Mutating a minibinder against a haloarchaeal nicotinamide-nucleotide adenylyltransferase

A methionine on one of the target's helices lies beneath two helices of the starting binder, with a proline beside it and several arginines around the site. The target is nicotinamide-nucleotide adenylyltransferase from an unclassified Halobacteriales organism, and the binder has 71 residues. Every structure and binding outcome here is a computer prediction, not a measurement.

Target: MRGFYPGRFQPFHGGHRRFVERIADEVDEVVVGVGSAQASHTGRNPFTAGERVTMAHRALADLETTTYVVSIEDVGQHALWPAHVRTQCPRFEVVYTNNPMVERVCEEDGLDVSGVELIDRDRYNGTDVRRRMVEGDTWRDRVPEATVDVVEEVDGVKRLRRVVEHGQHSVDGSGDDSH

Starting binder: MSEFDKKLKEFFSKGGSFGDPPDFSKITAFNEDALDSDDYSEELKAFMNAFLDYLKENNPELYDEFARYAL

Predicted complex (target, then binder):
């Protein structure tokens, strides 16, 4: 039995790792869906799909549970999203998410959806991680070492600071589109 | 309580009403925080589902935009 865990993973952080650990208690294998794969180099989506796949793959490599990490591009109509996911991913029987919109879209398509309760939820937040990167606050203790390695390999903090600066001063209204 | 939970409660407590269609830029902003927080309380889920039901009924174009953003 496989569980499907969609997220944007911008970046893959400690909360995401804990979510997968909890899913792994209930299923034989986990499919990690890296959403909005076409989006990168913006304040809200600084990392490419390939970088996020690398973060997740490396961060989950020490689990006994088999994981698949698959990138998934957005589709224009949300009702088509579950069918699109099904063409891109290994077969799965249950969707794991706490996101009400993902839950709603999947249930309307007849998919089984489960939530996961996390303990340290205030500590792990992608927006807070990105804010810390921009402002020079400590962020490395909020993410797996694999995420630190990928961010440093691509000079990700400098990239993020640059796109935030351009979004504030030079690129009018061009923030990332909803995908 | 996550940062997302706090922002959502703050939005509704400050008159984030279901009257006129909400400003999409405000909904996008706090849902962006939610995309990086995978932990919704049951209270927060109830608020979001009521909001999404209202939006689907009263401004389906904005509902579709929110859905594209949230997925």
């Amino acid at each position: 039995m496989r569980g499907f865990y969609p997220g944007r993973f911008q970046p893959f952080h400690g909360g995401h790792r804990r979510f997968v650990e909890r899913i792994a208690d209930e299923v034989d294998e986990v499919v990690v869906g890296v959403g909005s794969a076409q989006a990168s180099h913006t304040g809200r989506n600084p990392f490419t799909a390939g970088e996020r796949v690398t973060m997740a793959h490396r961060a989950l490599a020490d689990l006994e549970t088999t994981t698949y990490v698959v990138s998934i591009e957005d589709v224009g109509q949300h009702a088509l999203w579950p069918a699109h996911v099904r063409t891109q991913c290994p077969r799965f029987e249950v969707v794991y998410t706490n996101n009400p919109m993902v839950e709603r879209v999947c249930e309307e398509d007849g998919l089984d959806v489960s939530g996961v309760e996390l303990i340290d939820r205030d500590r792990y937040n992608g927006t807070d991680v990105r804010r810390r990167m921009v402002e020079g606050d400590t962020w490395r203790d909020r993410v797996p070492e694999a995420t630190v390695d990928v961010v440093e390999e691509v000079d990700g903090v400098k990239r993020l600071r640059r796109v935030v600066e351009h979004g504030q001063h030079s690129v009018d209204g061009s923030g990332d589109d909803s995908h | 309580m996550s940062e997302f939970d706090k922002k959502l409660k703050e939005f509704f407590s400050k008159g984030g009403s279901f009257g006129d269609p909400p400003d999409f830029s405000k909904i996008t902003a706090f849902n962006e925080d939610a995309l990086d927080s995978d932990d919704y309380s049951e209270e927060l889920k109830a608020f979001m589902n009521a909001f999404l039901d209202y939006l689907k009924e009263n401004n389906p174009e904005l509902y579709d935009e929110f859905a594209r953003y949230a997925l």

Mutations are always in the binder, and the residues they contact are the target's. Each trial is compared with the template, the best design so far.

1. E32K+S37L+L52F+Y69E. In the starting binder, E32 forms a salt bridge with target R44, S37 grazes N125, L52 lies against M101 and R104, and Y69 skims R44. The set is predicted to render the binder more potent at binding, and becomes the template. The pose shifts: E69 takes over the R44 salt bridge, K32 hydrogen-bonds to R44 through its backbone, L37 settles against N125, and F52 also reaches P100. Fuller nonpolar contact and a relocated acid may both help, but no mutation is tested alone.

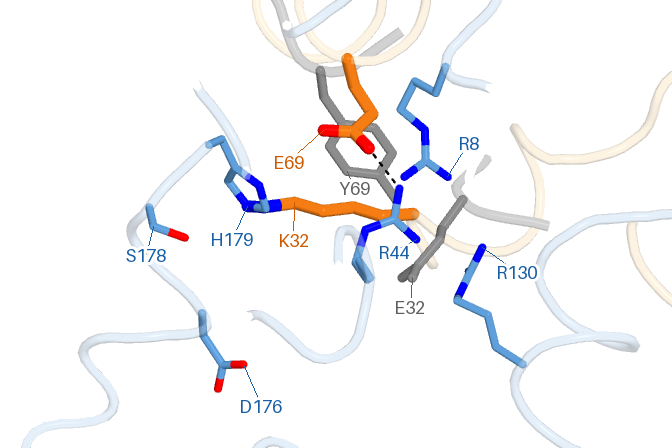
E32K+Y69E near target R8, R44 and R130, with old side chains gray, new ones orange and target residues blue. Each close-up shows one of several predicted models, with close polar atoms joined by dashes; the description keeps to bonds found in a majority of the models.

2. D38I+K45I. Loop residue D38 hydrogen-bonds to target H13, and K45 in helix 3 leans on N98. This variant's predicted binding far outperforms the template's, so both mutations carry forward. I38 nestles against G15 and L118 with a backbone hydrogen bond to N98, while I45 covers P100. The backbone of binder L35 also gains a bond to N99. Both spots probably suit nonpolar side chains, which cost less to bury than charged ones, though the credit is shared.

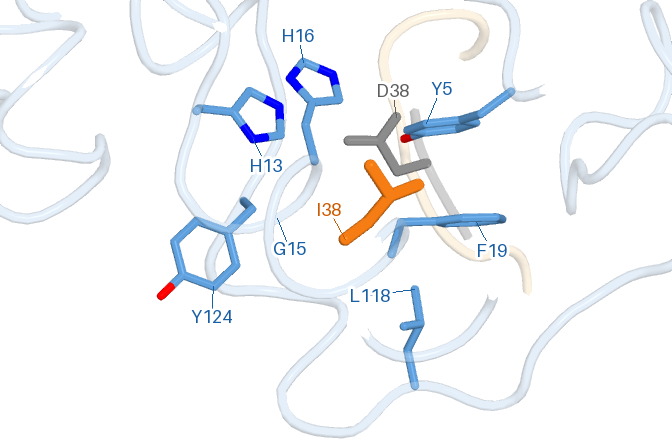
D38I among target H13, G15, H16, F19 and L118.

3. D36S+I38M+F52E+L71V. D36 pairs with target R8 and R130 and hydrogen-bonds to T127. I38 touches G15 and L118, F52 covers M101 and R104, and L71 meets W81 and V105. If these mutations are applied, predicted binding drops sharply. No reliable pose emerges, so new contacts are unknown. Removing an acid from between arginines and placing one beside M101 are both plausible causes.

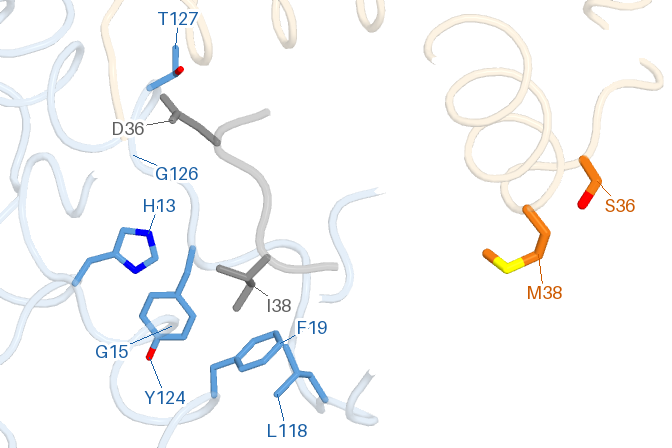
I38M+D36S laid onto the template's pose, near target G15, L118, G126 and T127.

4. L35F+D39N+F52Y+R68Y. The L35 backbone bonds to target N99, D39 engages N98 and R121, F52 rests on M101 and R104, and R68 contacts D74 and the G76 backbone. Computed for this set: much weaker binding. The model cannot place the variant with confidence. Asparagine cannot keep the R121 salt bridge, but the three new aromatic side chains could matter as much.

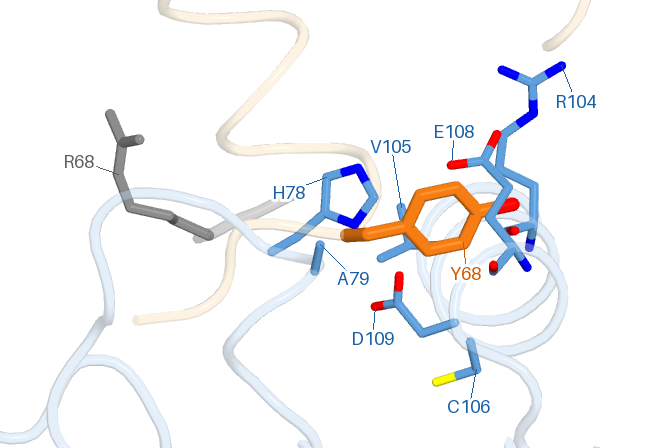
R68Y laid onto the template's pose, near target H78, R104, V105 and E108.

5. D36Q+F52I+K56S+A67M. D36 holds target R8, R130 and T127, F52 covers M101 and R104, K56 pairs with E108, and A67 sits against H78. If you make these mutations, expected binding goes far down. The pose is again uncertain. Neutral residues at 36 and 56 give up salt bridges on separate helices, which may explain the loss.

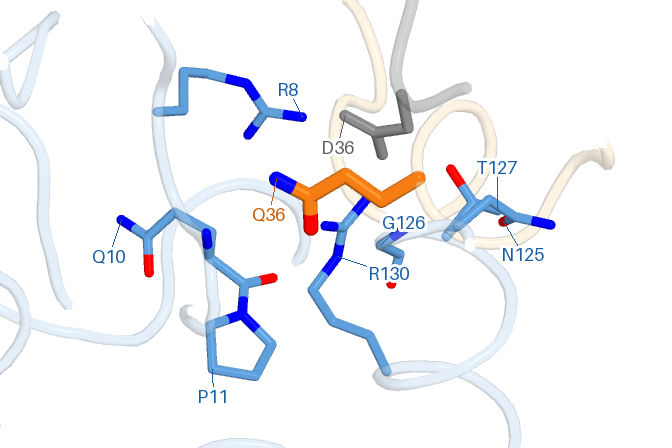
D36Q laid onto the template's pose, near target R8, G126, T127 and R130.

6. S2D+K32L+D36R+E69Q. S2 brushes target D122, the K32 backbone bonds to R44, D36 pairs with R8 and R130, and E69 pairs with R8 and R44. The combination is predicted to render the binder far less potent. In a shifted pose, R36 lies close to the like-charged R8, L32 only skims R44, and neither D2 nor Q69 keeps a lasting contact. The likely problem is that this arginine cluster loses two acidic partners and faces another positive charge.

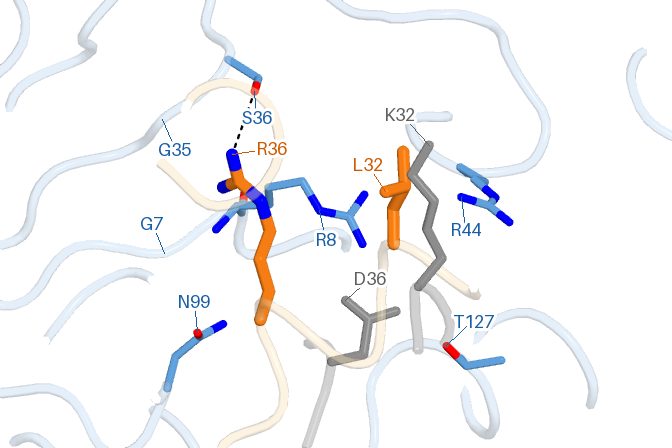
D36R+K32L near target G7, R8, R44 and T127.

7. L44E+A67V. Binder L44 has no regular partner on the target, and A67 touches H78. The variant's modelled binding underperforms the template's by a wide margin. E44 stays out of contact, while V67 reaches M101 and V105 as well as H78. However, the pose moves, and the bonds from L35 to N99 and from D36 to the T127 backbone disappear. Valine may wedge the binder out of position, or E44 may disturb the binder's own core.

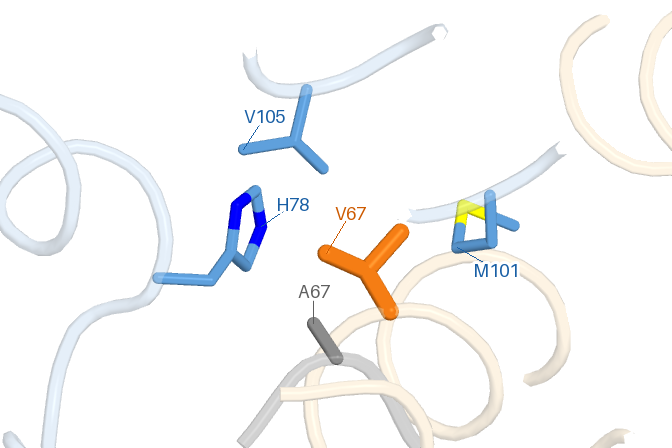
A67V beside target H78, M101 and V105.

8. F4M+K56F+Y63W+L71F. F4 grazes target N125, K56 pairs with E108, Y63 touches M101 and hydrogen-bonds to E108, and L71 meets W81 and V105. With these applied, predicted binding falls steeply. There is no trustworthy pose to inspect. The lysine charge and tyrosine hydroxyl that served E108 are both gone, and the larger rings might crowd the surface around M101.

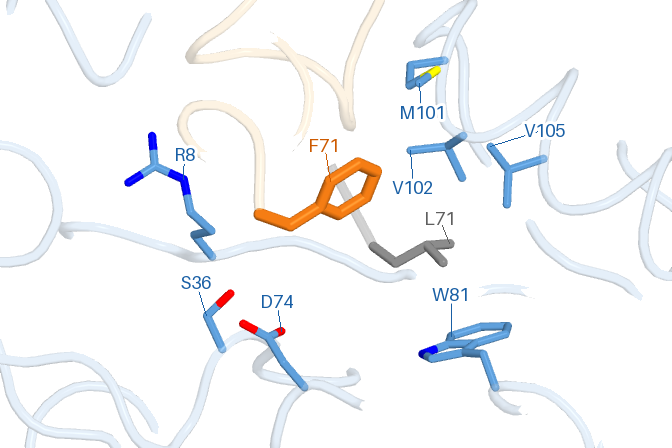
L71F laid onto the template's pose, near target W81, M101, V102 and V105.

9. I45K+P60K. I45 covers target P100, while P60 in helix 4 makes no consistent contact. Computed for the pair: far weaker binding. K45 finds a salt bridge with E103 and K60 finds no partner. The pose shifts, breaking the links from K32 and D33 to R44 and from L35 to N99. Together with trial 2, this suggests that isoleucine over P100 is worth more than a new ion pair, although P60K may contribute.

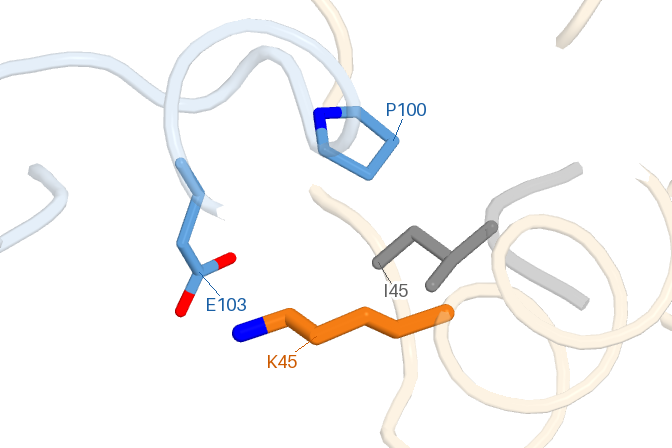
I45K near target P100 and E103, with the old binder laid onto the new pose.

10. M1R+S2Y+D39Y+D64L. M1 and S2 brush target D122, D39 hydrogen-bonds to N98 and pairs with R121, and D64 grazes H78. If you make this set, predicted binding goes down heavily. Y39 still lies against R121 but has neither the salt bridge nor the N98 bond. R1 and Y2 have no stable contact, and L64 remains marginal. Since the other positions offered little contact, losing the acid at 39 is the likeliest cause.

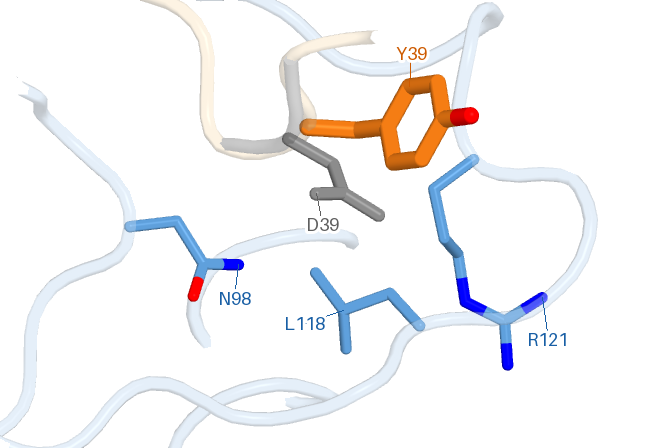
D39Y beside target N98, L118 and R121.

11. K32L+D36W+K56R+A67I. The K32 backbone bonds to target R44, D36 engages R8, R130 and T127, K56 pairs with E108, and A67 touches H78. These mutations are expected to render the binder much less potent. No dependable pose is found. K56R keeps its charge, so suspicion falls more on a bulky tryptophan replacing the acid, or on extra volume at 67.

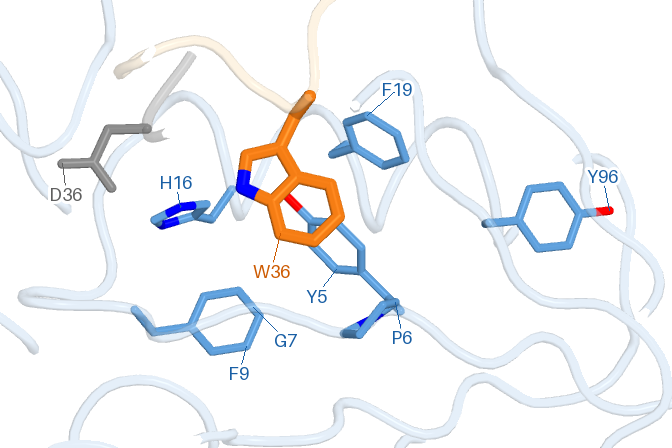
D36W laid onto the template's pose, near target Y5, G7, H16 and F19.

12. S2R+F52W. S2 has a glancing contact with target D122, and F52 lies on M101 and R104. The variant's computed binding falls far short of the template's. R2 has no lasting partner, while W52 spans P100, M101 and R104. The pose shifts, and the bonds from K32 to R44, L35 to N99 and D36 to R8 are lost. The larger ring may push the binder out of register, though S2R cannot be excluded.

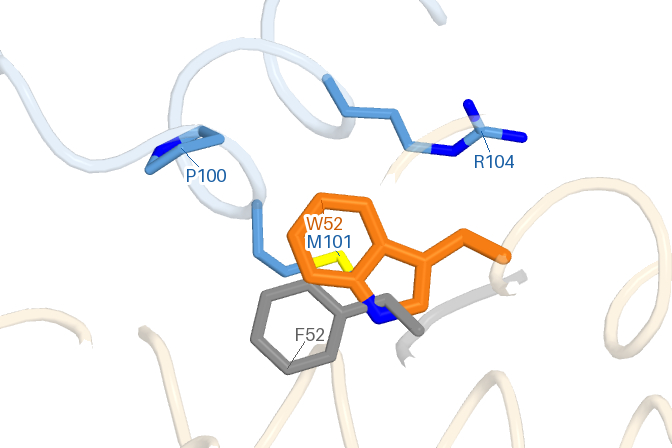
F52W against target P100, M101 and R104.

13. L37F+D39N+S41Y+F52L. L37 rests on target N125, D39 engages N98 and R121, S41 skims R121, and F52 covers M101 and R104. If these are applied, modelled binding drops a long way. The binder's placement is unresolved. Leucine at 52 was compatible with the starting pose, so the loop is the stronger suspect: it loses an acid and must accommodate two new rings.

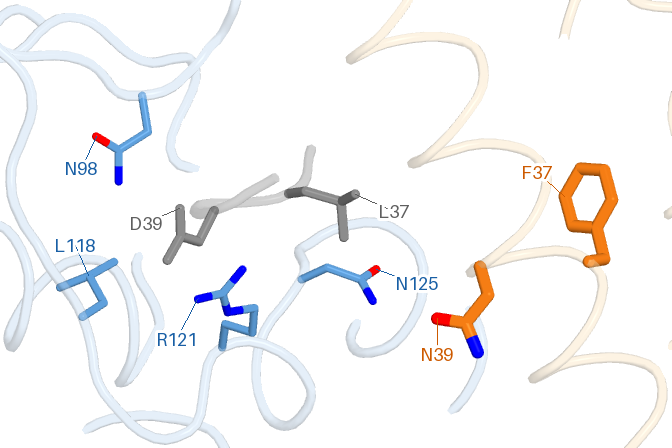
D39N+L37F laid onto the template's pose, near target N98, L118, R121 and N125.

14. F66M+L71E. F66 only just reaches target M101, and the terminal L71 tucks against W81 and V105. Computed for these two: much weaker binding. No convincing pose results. Glutamate is probably a poor match for that nonpolar patch, and F66M could also loosen the binder's fold.

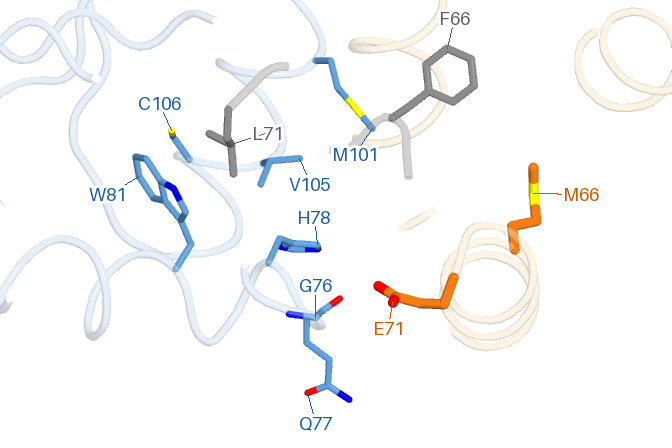
L71E+F66M laid onto the template's pose, near target H78, W81, M101 and V105.

15. A50E+L55A. Both positions are in helix 3, and neither holds a contact with the target. If you make this pair, predicted binding stays about level, and the template is kept. E50 and A55 also stay clear of the target, which probably explains the tolerance.

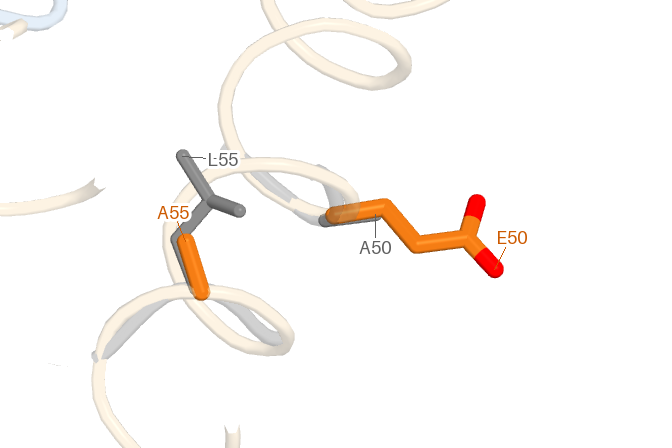
A50E+L55A, with no target residue close enough to be drawn.

The best design is the one from trial 2, carrying E32K+S37L+D38I+K45I+L52F+Y69E. Its modelled interface is confident, and its predicted binding is far better than the starting binder's.

Final binder: MSEFDKKLKEFFSKGGSFGDPPDFSKITAFNKDALDLIDYSEELIAFMNAFFDYLKENNPELYDEFAREAL

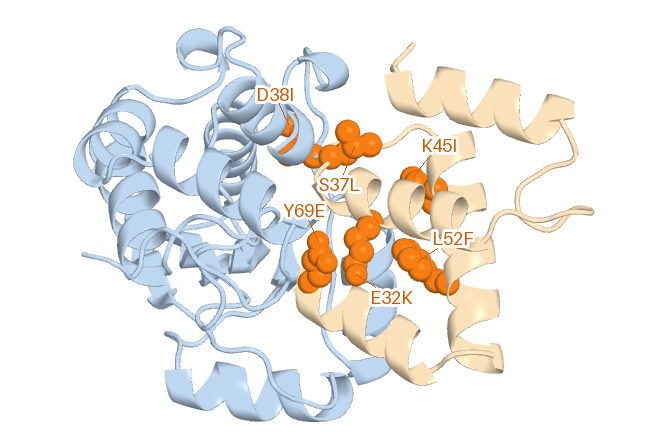
The final complex, with the target pale blue, the binder pale orange and side chains that differ from the start as orange spheres.

The predictions favor acids facing the target's arginines: binder D36 at R8 and R130, D39 at R121, and E69 at R8 and R44. D33 and D53 add salt bridges to R44 and R104, though neither was varied. Target E108 is met by a base and a hydroxyl, from K56 and Y63.

Elsewhere they favor nonpolar side chains of fitting size: L37 at N125, I38 at G15 and L118, I45 over P100, F52 on M101 and R104, a small A67 at H78, and L71 at W81 and V105. The backbone bonds from binder 35 and 38 to target N99 and N98 also appear worth preserving.

The predictions argue against neutralizing or reversing the acids at 36, 39 and 69, putting charges on the nonpolar patches, and adding bulk at 52 or 67. Since every trial combines mutations, each position's preference remains an inference.